Student: What is the starting design, and how does it sit on its target?

The target, a DUF1311 domain-containing protein from Alphaproteobacteria: MRLMITAAVMFLAAAGTAGAQNCDNPQTQTEMNRCAGQMYEVADAALNETYNEVRSHLDEAGLAQLVATQRAWIAFRDAECTFRSRGVEGGTIYSMIYSGCLTTLTEQRTADFEEMLACPEGDLSCPF

The starting design, a 63-residue minibinder: SKLDALKIFIKQLYKFGFSEEQIIDMGVEFWKEYIQDPDDLLDDEEIRKKVTYIVNKFYKKQQ

Tutor: All structures and binding effects here are model predictions, not experimental findings. The binder's first helix lies across a largely nonpolar target surface that includes Ala36, Met39, Met96 and Ile97, with salt bridges to Arg84 and Glu107. The following loop and second helix reach the target's Met32, Val88 and Ile93.

Student: What does I8Q+Q12L+M26W do to the binder?

Tutor: Ile8 rests against the target's Arg84, Ile97 and Gly100, Gln12 against Ala36 and Met96, and Met26 against Met32. Predicted binding is weaker. No reliable pose emerges, though a polar glutamine may suit Ile8's nonpolar surroundings poorly.

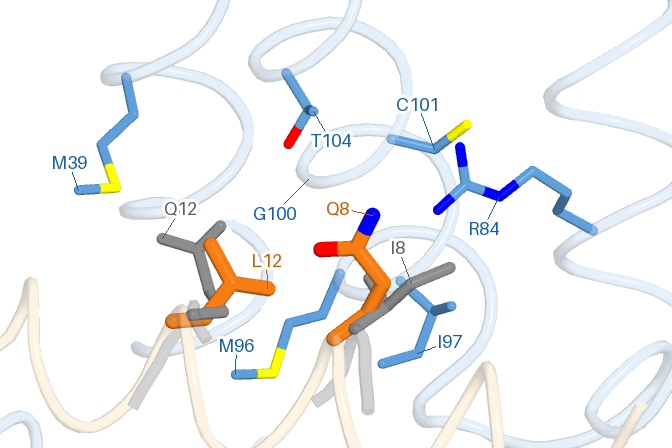
I8Q and Q12L near the target's Arg84, Met96 and Ile97, with old side chains gray, new ones orange and target residues blue. The close-ups each come from a single predicted structure, whose polar contacts are dashed; the text counts only contacts that most of the models share.

Student: What about Q12W+F18N?

Tutor: Gln12 touches the target's Ala36 and Met96, while Phe18 covers Asn25, Pro26 and Met32. This mutant is a far poorer predicted binder. Its placement is uncertain, but tryptophan's bulk or the loss of Phe18's ring could be responsible.

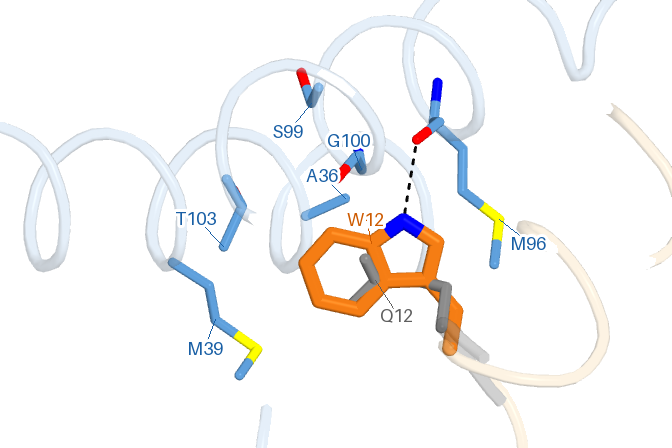
Q12W beside the target's Ala36, Met39 and Met96.

Student: And F16K+F18R+F30Y?

Tutor: Phe16 nestles among the target's Pro26, Met32, Cys35, Ala36, Met39 and Met96, with a backbone hydrogen bond to Asn25. Phe18 sits alongside, and Phe30 meets Val88 and Ile93. The mutations are expected to reduce affinity greatly. The model cannot place this binder with confidence; charges are probably costly on such a hydrophobic patch.

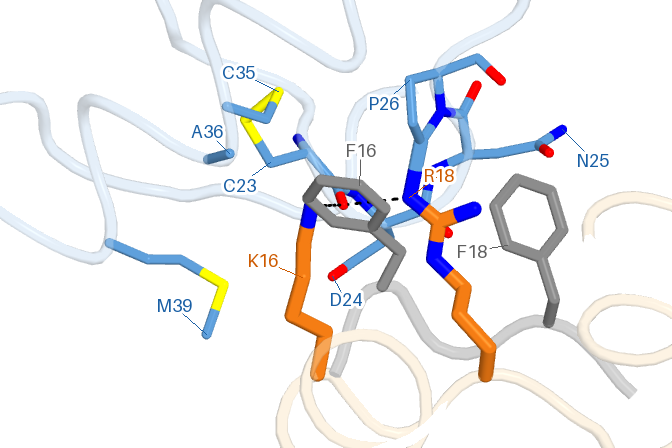
F16K and F18R near the target's Asn25, Pro26, Cys35 and Met39.

Student: How does K15R+F30V fare?

Tutor: Lys15 lies on the target's Met39 and forms a salt bridge with Glu107; Phe30 touches Val88 and Ile93. Predicted binding is stronger, making this the best design so far. Arg15 retains Met39, loses the salt bridge, touches Thr103, and hydrogen-bonds to Thr104 and the Gly100 backbone. Val30 keeps only Ile93. The binder's Ala5 now reaches Val88, and its Tyr34 gains Gly91 and a hydrogen bond to the Thr92 backbone. Arginine's reach or the room left by valine could explain the gain.

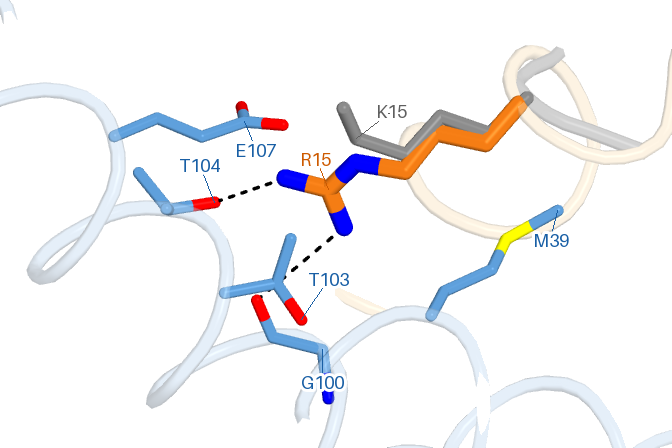
K15R with the target's Met39, Gly100, Thr103, Thr104 and Glu107.

Student: Building on that, what does A5P+Q12M+Q22E do?

Tutor: Ala5 touches the target's Val88, Gln12 touches Ala36 and Met96, and Gln22 has no steady partner. The result is a better predicted binder and becomes the best design so far. Pro5 stays on Val88, Glu22 grazes Asn25, and Met12 adds Met39 and Gly100, while Arg15 lets go of Gly100, Thr103 and Thr104. Flexible, nonpolar methionine plausibly fills this spot better, although its contribution isn't isolated.

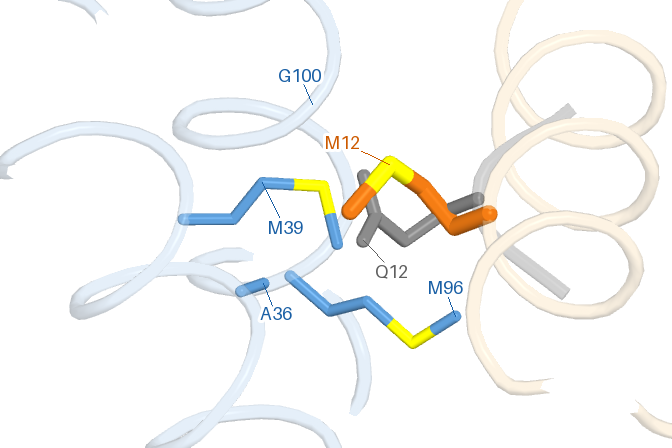
Q12M among the target's Ala36, Met39, Met96 and Gly100.

Student: What happens with D40N?

Tutor: Asp40, in a binder loop, makes no lasting target contact. Predicted binding is essentially unchanged, so the mutation isn't kept. Asn40 finds no partner either.

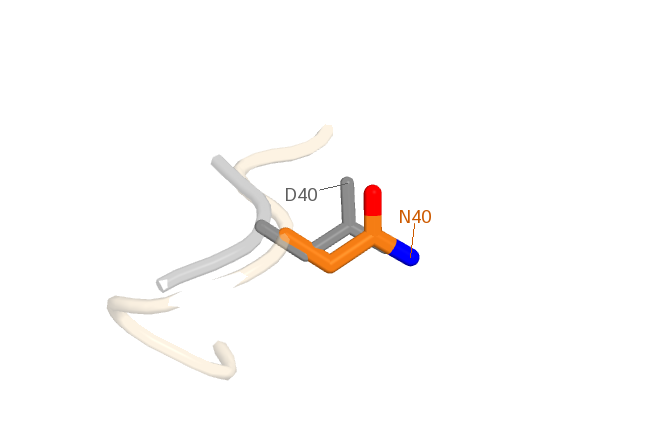
D40N, with no target residue close enough to draw.

Student: What about F16M+Y34L?

Tutor: Phe16 occupies the patch around the target's Met32. Tyr34 lies against Val88, Gly91 and Ile93 and hydrogen-bonds to the Thr92 backbone. Affinity is expected to fall. Met16 keeps the packing and adds Met96, but loses the backbone bond to Asn25. Leu34 holds only Val88 and Ile93, suggesting that hydrophobicity alone may not replace these rings.

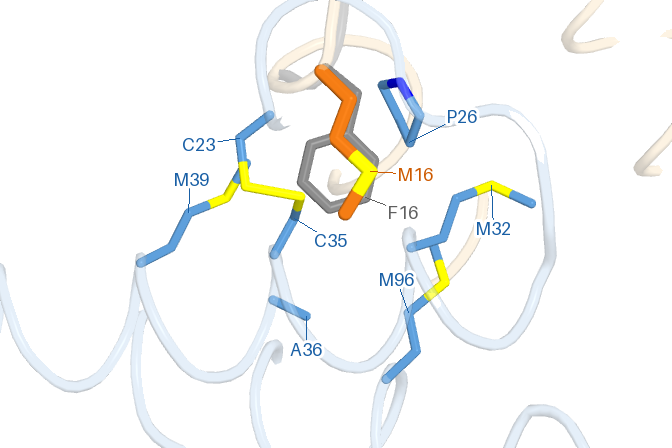
F16M among the target's Pro26, Met32, Cys35, Met39 and Met96.

Student: And L13A+R15K+Y34I?

Tutor: Leu13 touches the target's Met96. Arg15 at this stage contacts Met39 and forms a salt bridge with Glu107, and Tyr34 spans Val88, Gly91, Thr92 and Ile93. Predicted binding is much weaker. Lys15 preserves arginine's contacts, but Ala13 loses Met96, Ile34 only brushes Gly87 and Val88, and the binder's Phe9 leaves Ile97. The shorter side chains at 13 and 34 are the likelier causes.

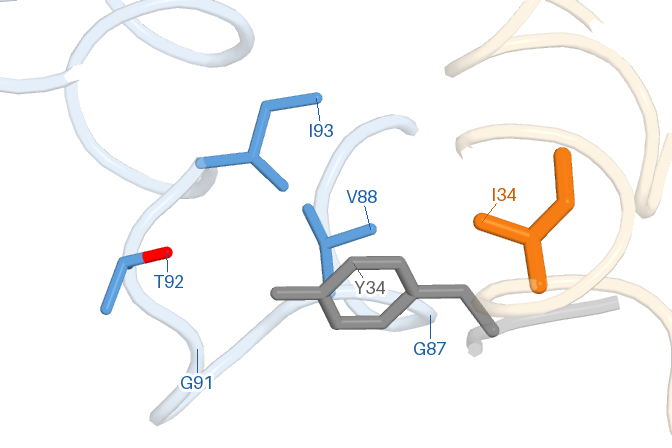
Y34I beside the target's Gly87, Val88, Thr92 and Ile93.

Student: Does K57R change anything?

Tutor: Lys57, on the binder's third helix, has no steady target partner. The mutant is a comparable predicted binder and isn't adopted. Arg57 keeps the charge and likewise stays clear of the interface.

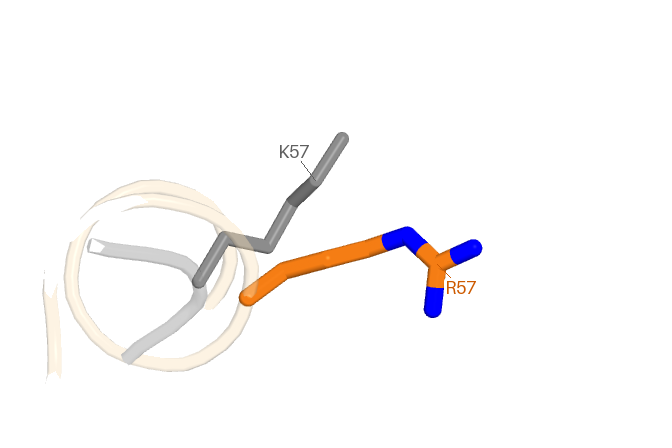
K57R, with no target residue within drawing range.

Student: What does Y34N do alone?

Tutor: It replaces the tyrosine that touches the target's Val88, Gly91 and Ile93 and bonds to Thr92. This is expected to reduce affinity. Asn34 retains only Ile93, although the binder's Phe16 picks up Met96. Asparagine can form hydrogen bonds, but apparently lacks the reach and broad face needed here.

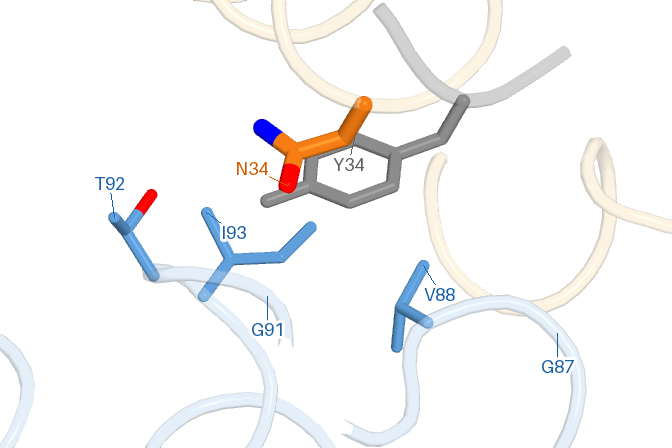
Y34N near the target's Val88, Gly91, Thr92 and Ile93.

Student: How about M12W+F16Q?

Tutor: Met12 contacts the target's Ala36, Met39, Met96 and Gly100, next to Phe16's patch around Met32. Predicted binding drops sharply. Trp12 moves onto Pro26, Met32 and Cys35, which Phe16 used to cover, while Gln16 only hydrogen-bonds to the Cys23 backbone. The binder's Leu13 loses Met96, and its Phe18 loses Asn25 and Met32. The relocated ring seems to disturb its neighbours without making up for Phe16.

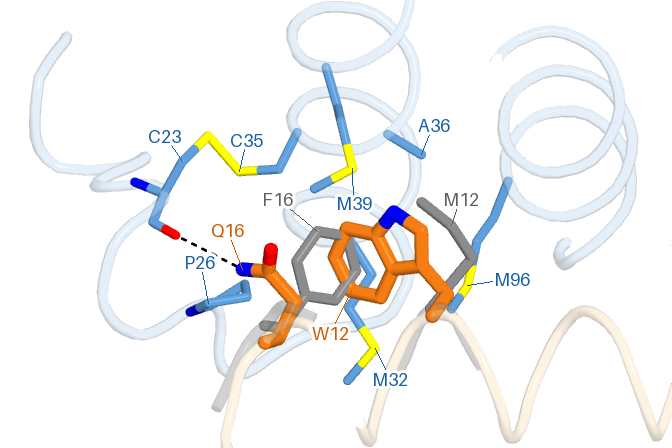
M12W and F16Q near the target's Cys23, Pro26, Met32 and Met96.

Student: What comes of D4Q+F16M+Y34M?

Tutor: Asp4 forms a salt bridge with the target's Arg84, Phe16 sits by Met32, and Tyr34 bonds to Thr92. Together these give a much poorer predicted binder. Neutral Gln4 scarcely reaches Arg84, and Met34 keeps Val88 and Gly91 but loses Thr92 and Ile93. Met16 preserves phenylalanine's contacts and adds Met96, so the other mutations look more suspect.

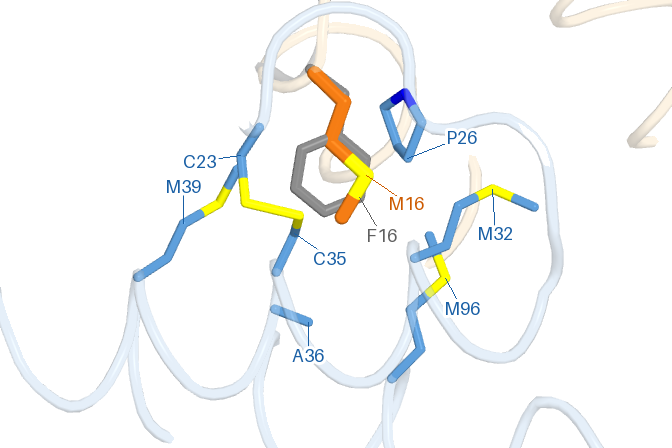
F16M against the target's Pro26, Met32, Ala36 and Met96.

Student: And L13F+F18S+Y34R?

Tutor: Leu13 touches the target's Met96, Phe18 covers Asn25, Pro26 and Met32, and Tyr34 lies along the Val88 loop. A large loss of affinity is expected. Without a dependable pose, the cause is unclear, though both replaced rings give way to polar side chains.

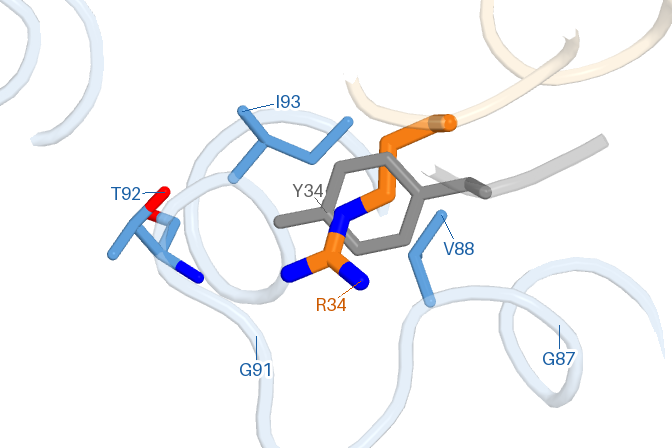
Y34R near the target's Val88, Gly91, Thr92 and Ile93.

Student: What about L13V+Y34I?

Tutor: Again these are the binder's contacts with the target's Met96 and the stretch from Val88 to Ile93. Predicted binding is far weaker. Val13 only skims Met32 and Met96, and Ile34 hardly meets Val88, though the binder's Phe16 gains Met96. Both replacements branch near the backbone and probably fall short of the surface.

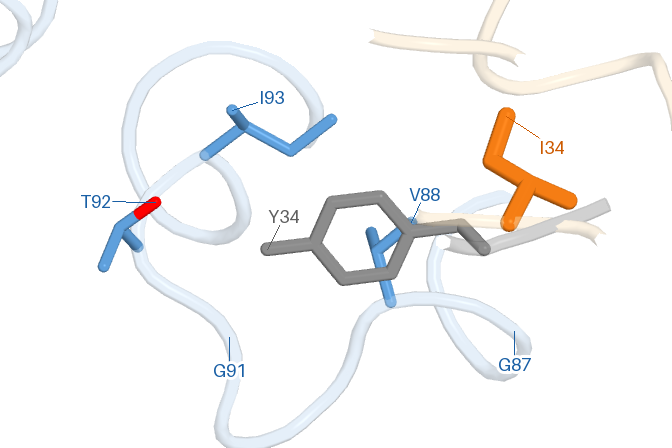
Y34I near the target's Val88, Gly91 and Ile93.

Student: What does E20K do?

Tutor: Glu20, on the binder's second helix, has no stable target contact. The mutation is expected to enhance affinity, and this becomes the best design so far. Lys20 has no steady partner either, so the contacts don't explain the gain.

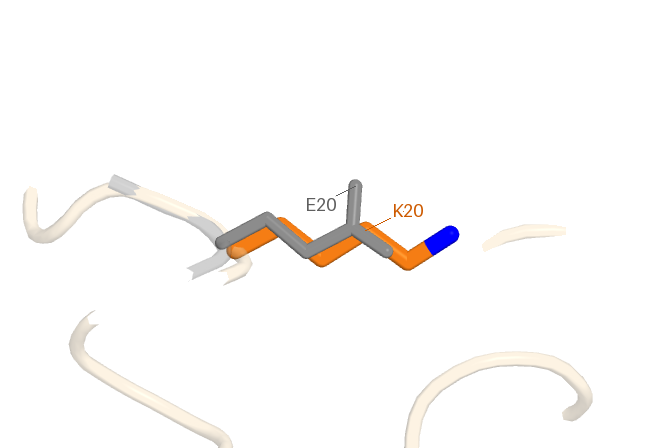
E20K, with no target residue near enough to show.

Student: And I8V on that background?

Tutor: Ile8 rests on the target's Arg84, Ile97 and Gly100. The mutant is a poorer predicted binder. Val8 keeps Ile97 and Gly100 but loses Arg84, suggesting that isoleucine's extra carbon provides useful reach.

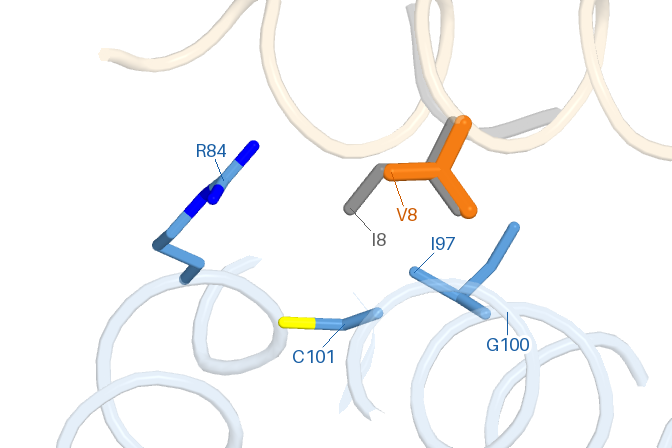
I8V beside the target's Arg84, Ile97 and Gly100.

Student: Which design is best overall?

Tutor: The one carrying A5P+Q12M+K15R+E20K+Q22E+F30V. Its modelled interface is confident, and its predicted binding is far stronger than the starting design's.

Its sequence: SKLDPLKIFIKMLYRFGFSKEEIIDMGVEVWKEYIQDPDDLLDDEEIRKKVTYIVNKFYKKQQ

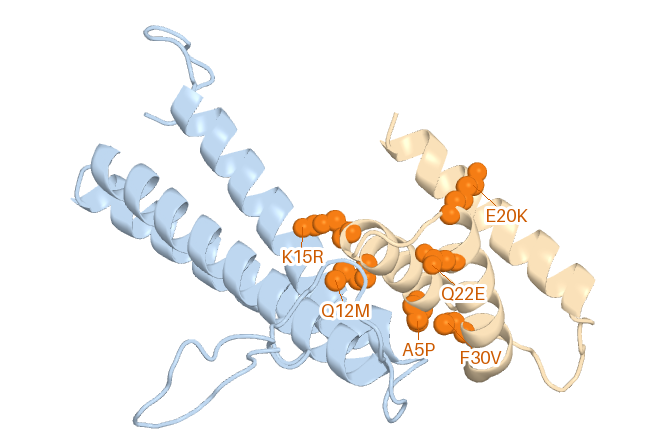
The final complex, with the target pale blue, the binder pale orange and side chains that differ from the start as orange spheres.

Student: What does this target want from a binder?

Tutor: The predictions favor a hydrophobic face on the first helix: Ile8 reaching the target's Arg84 and Ile97, Phe9 and Leu13 on Met96, and flexible Met12 between Met39 and Met96. The binder's Phe16 and Phe18 cover the patch around Pro26 and Met32, with Met26 alongside. Tyrosine suits position 34, where it both packs and hydrogen-bonds to the target's backbone, while a small valine suffices at 30.

At the edges, the favored design pairs Asp4 with the target's Arg84 and Arg15 with Glu107, and its Lys11 hydrogen-bonds to Thr104. It also carries Lys20, whose predicted benefit is unexplained.

The predictions argue against shortening Ile8 or replacing Tyr34, each tested alone. Less certainly, since these came in combinations, they discourage shrinking Leu13, placing tryptophan at 12, and putting polar or charged side chains at 16 and 18.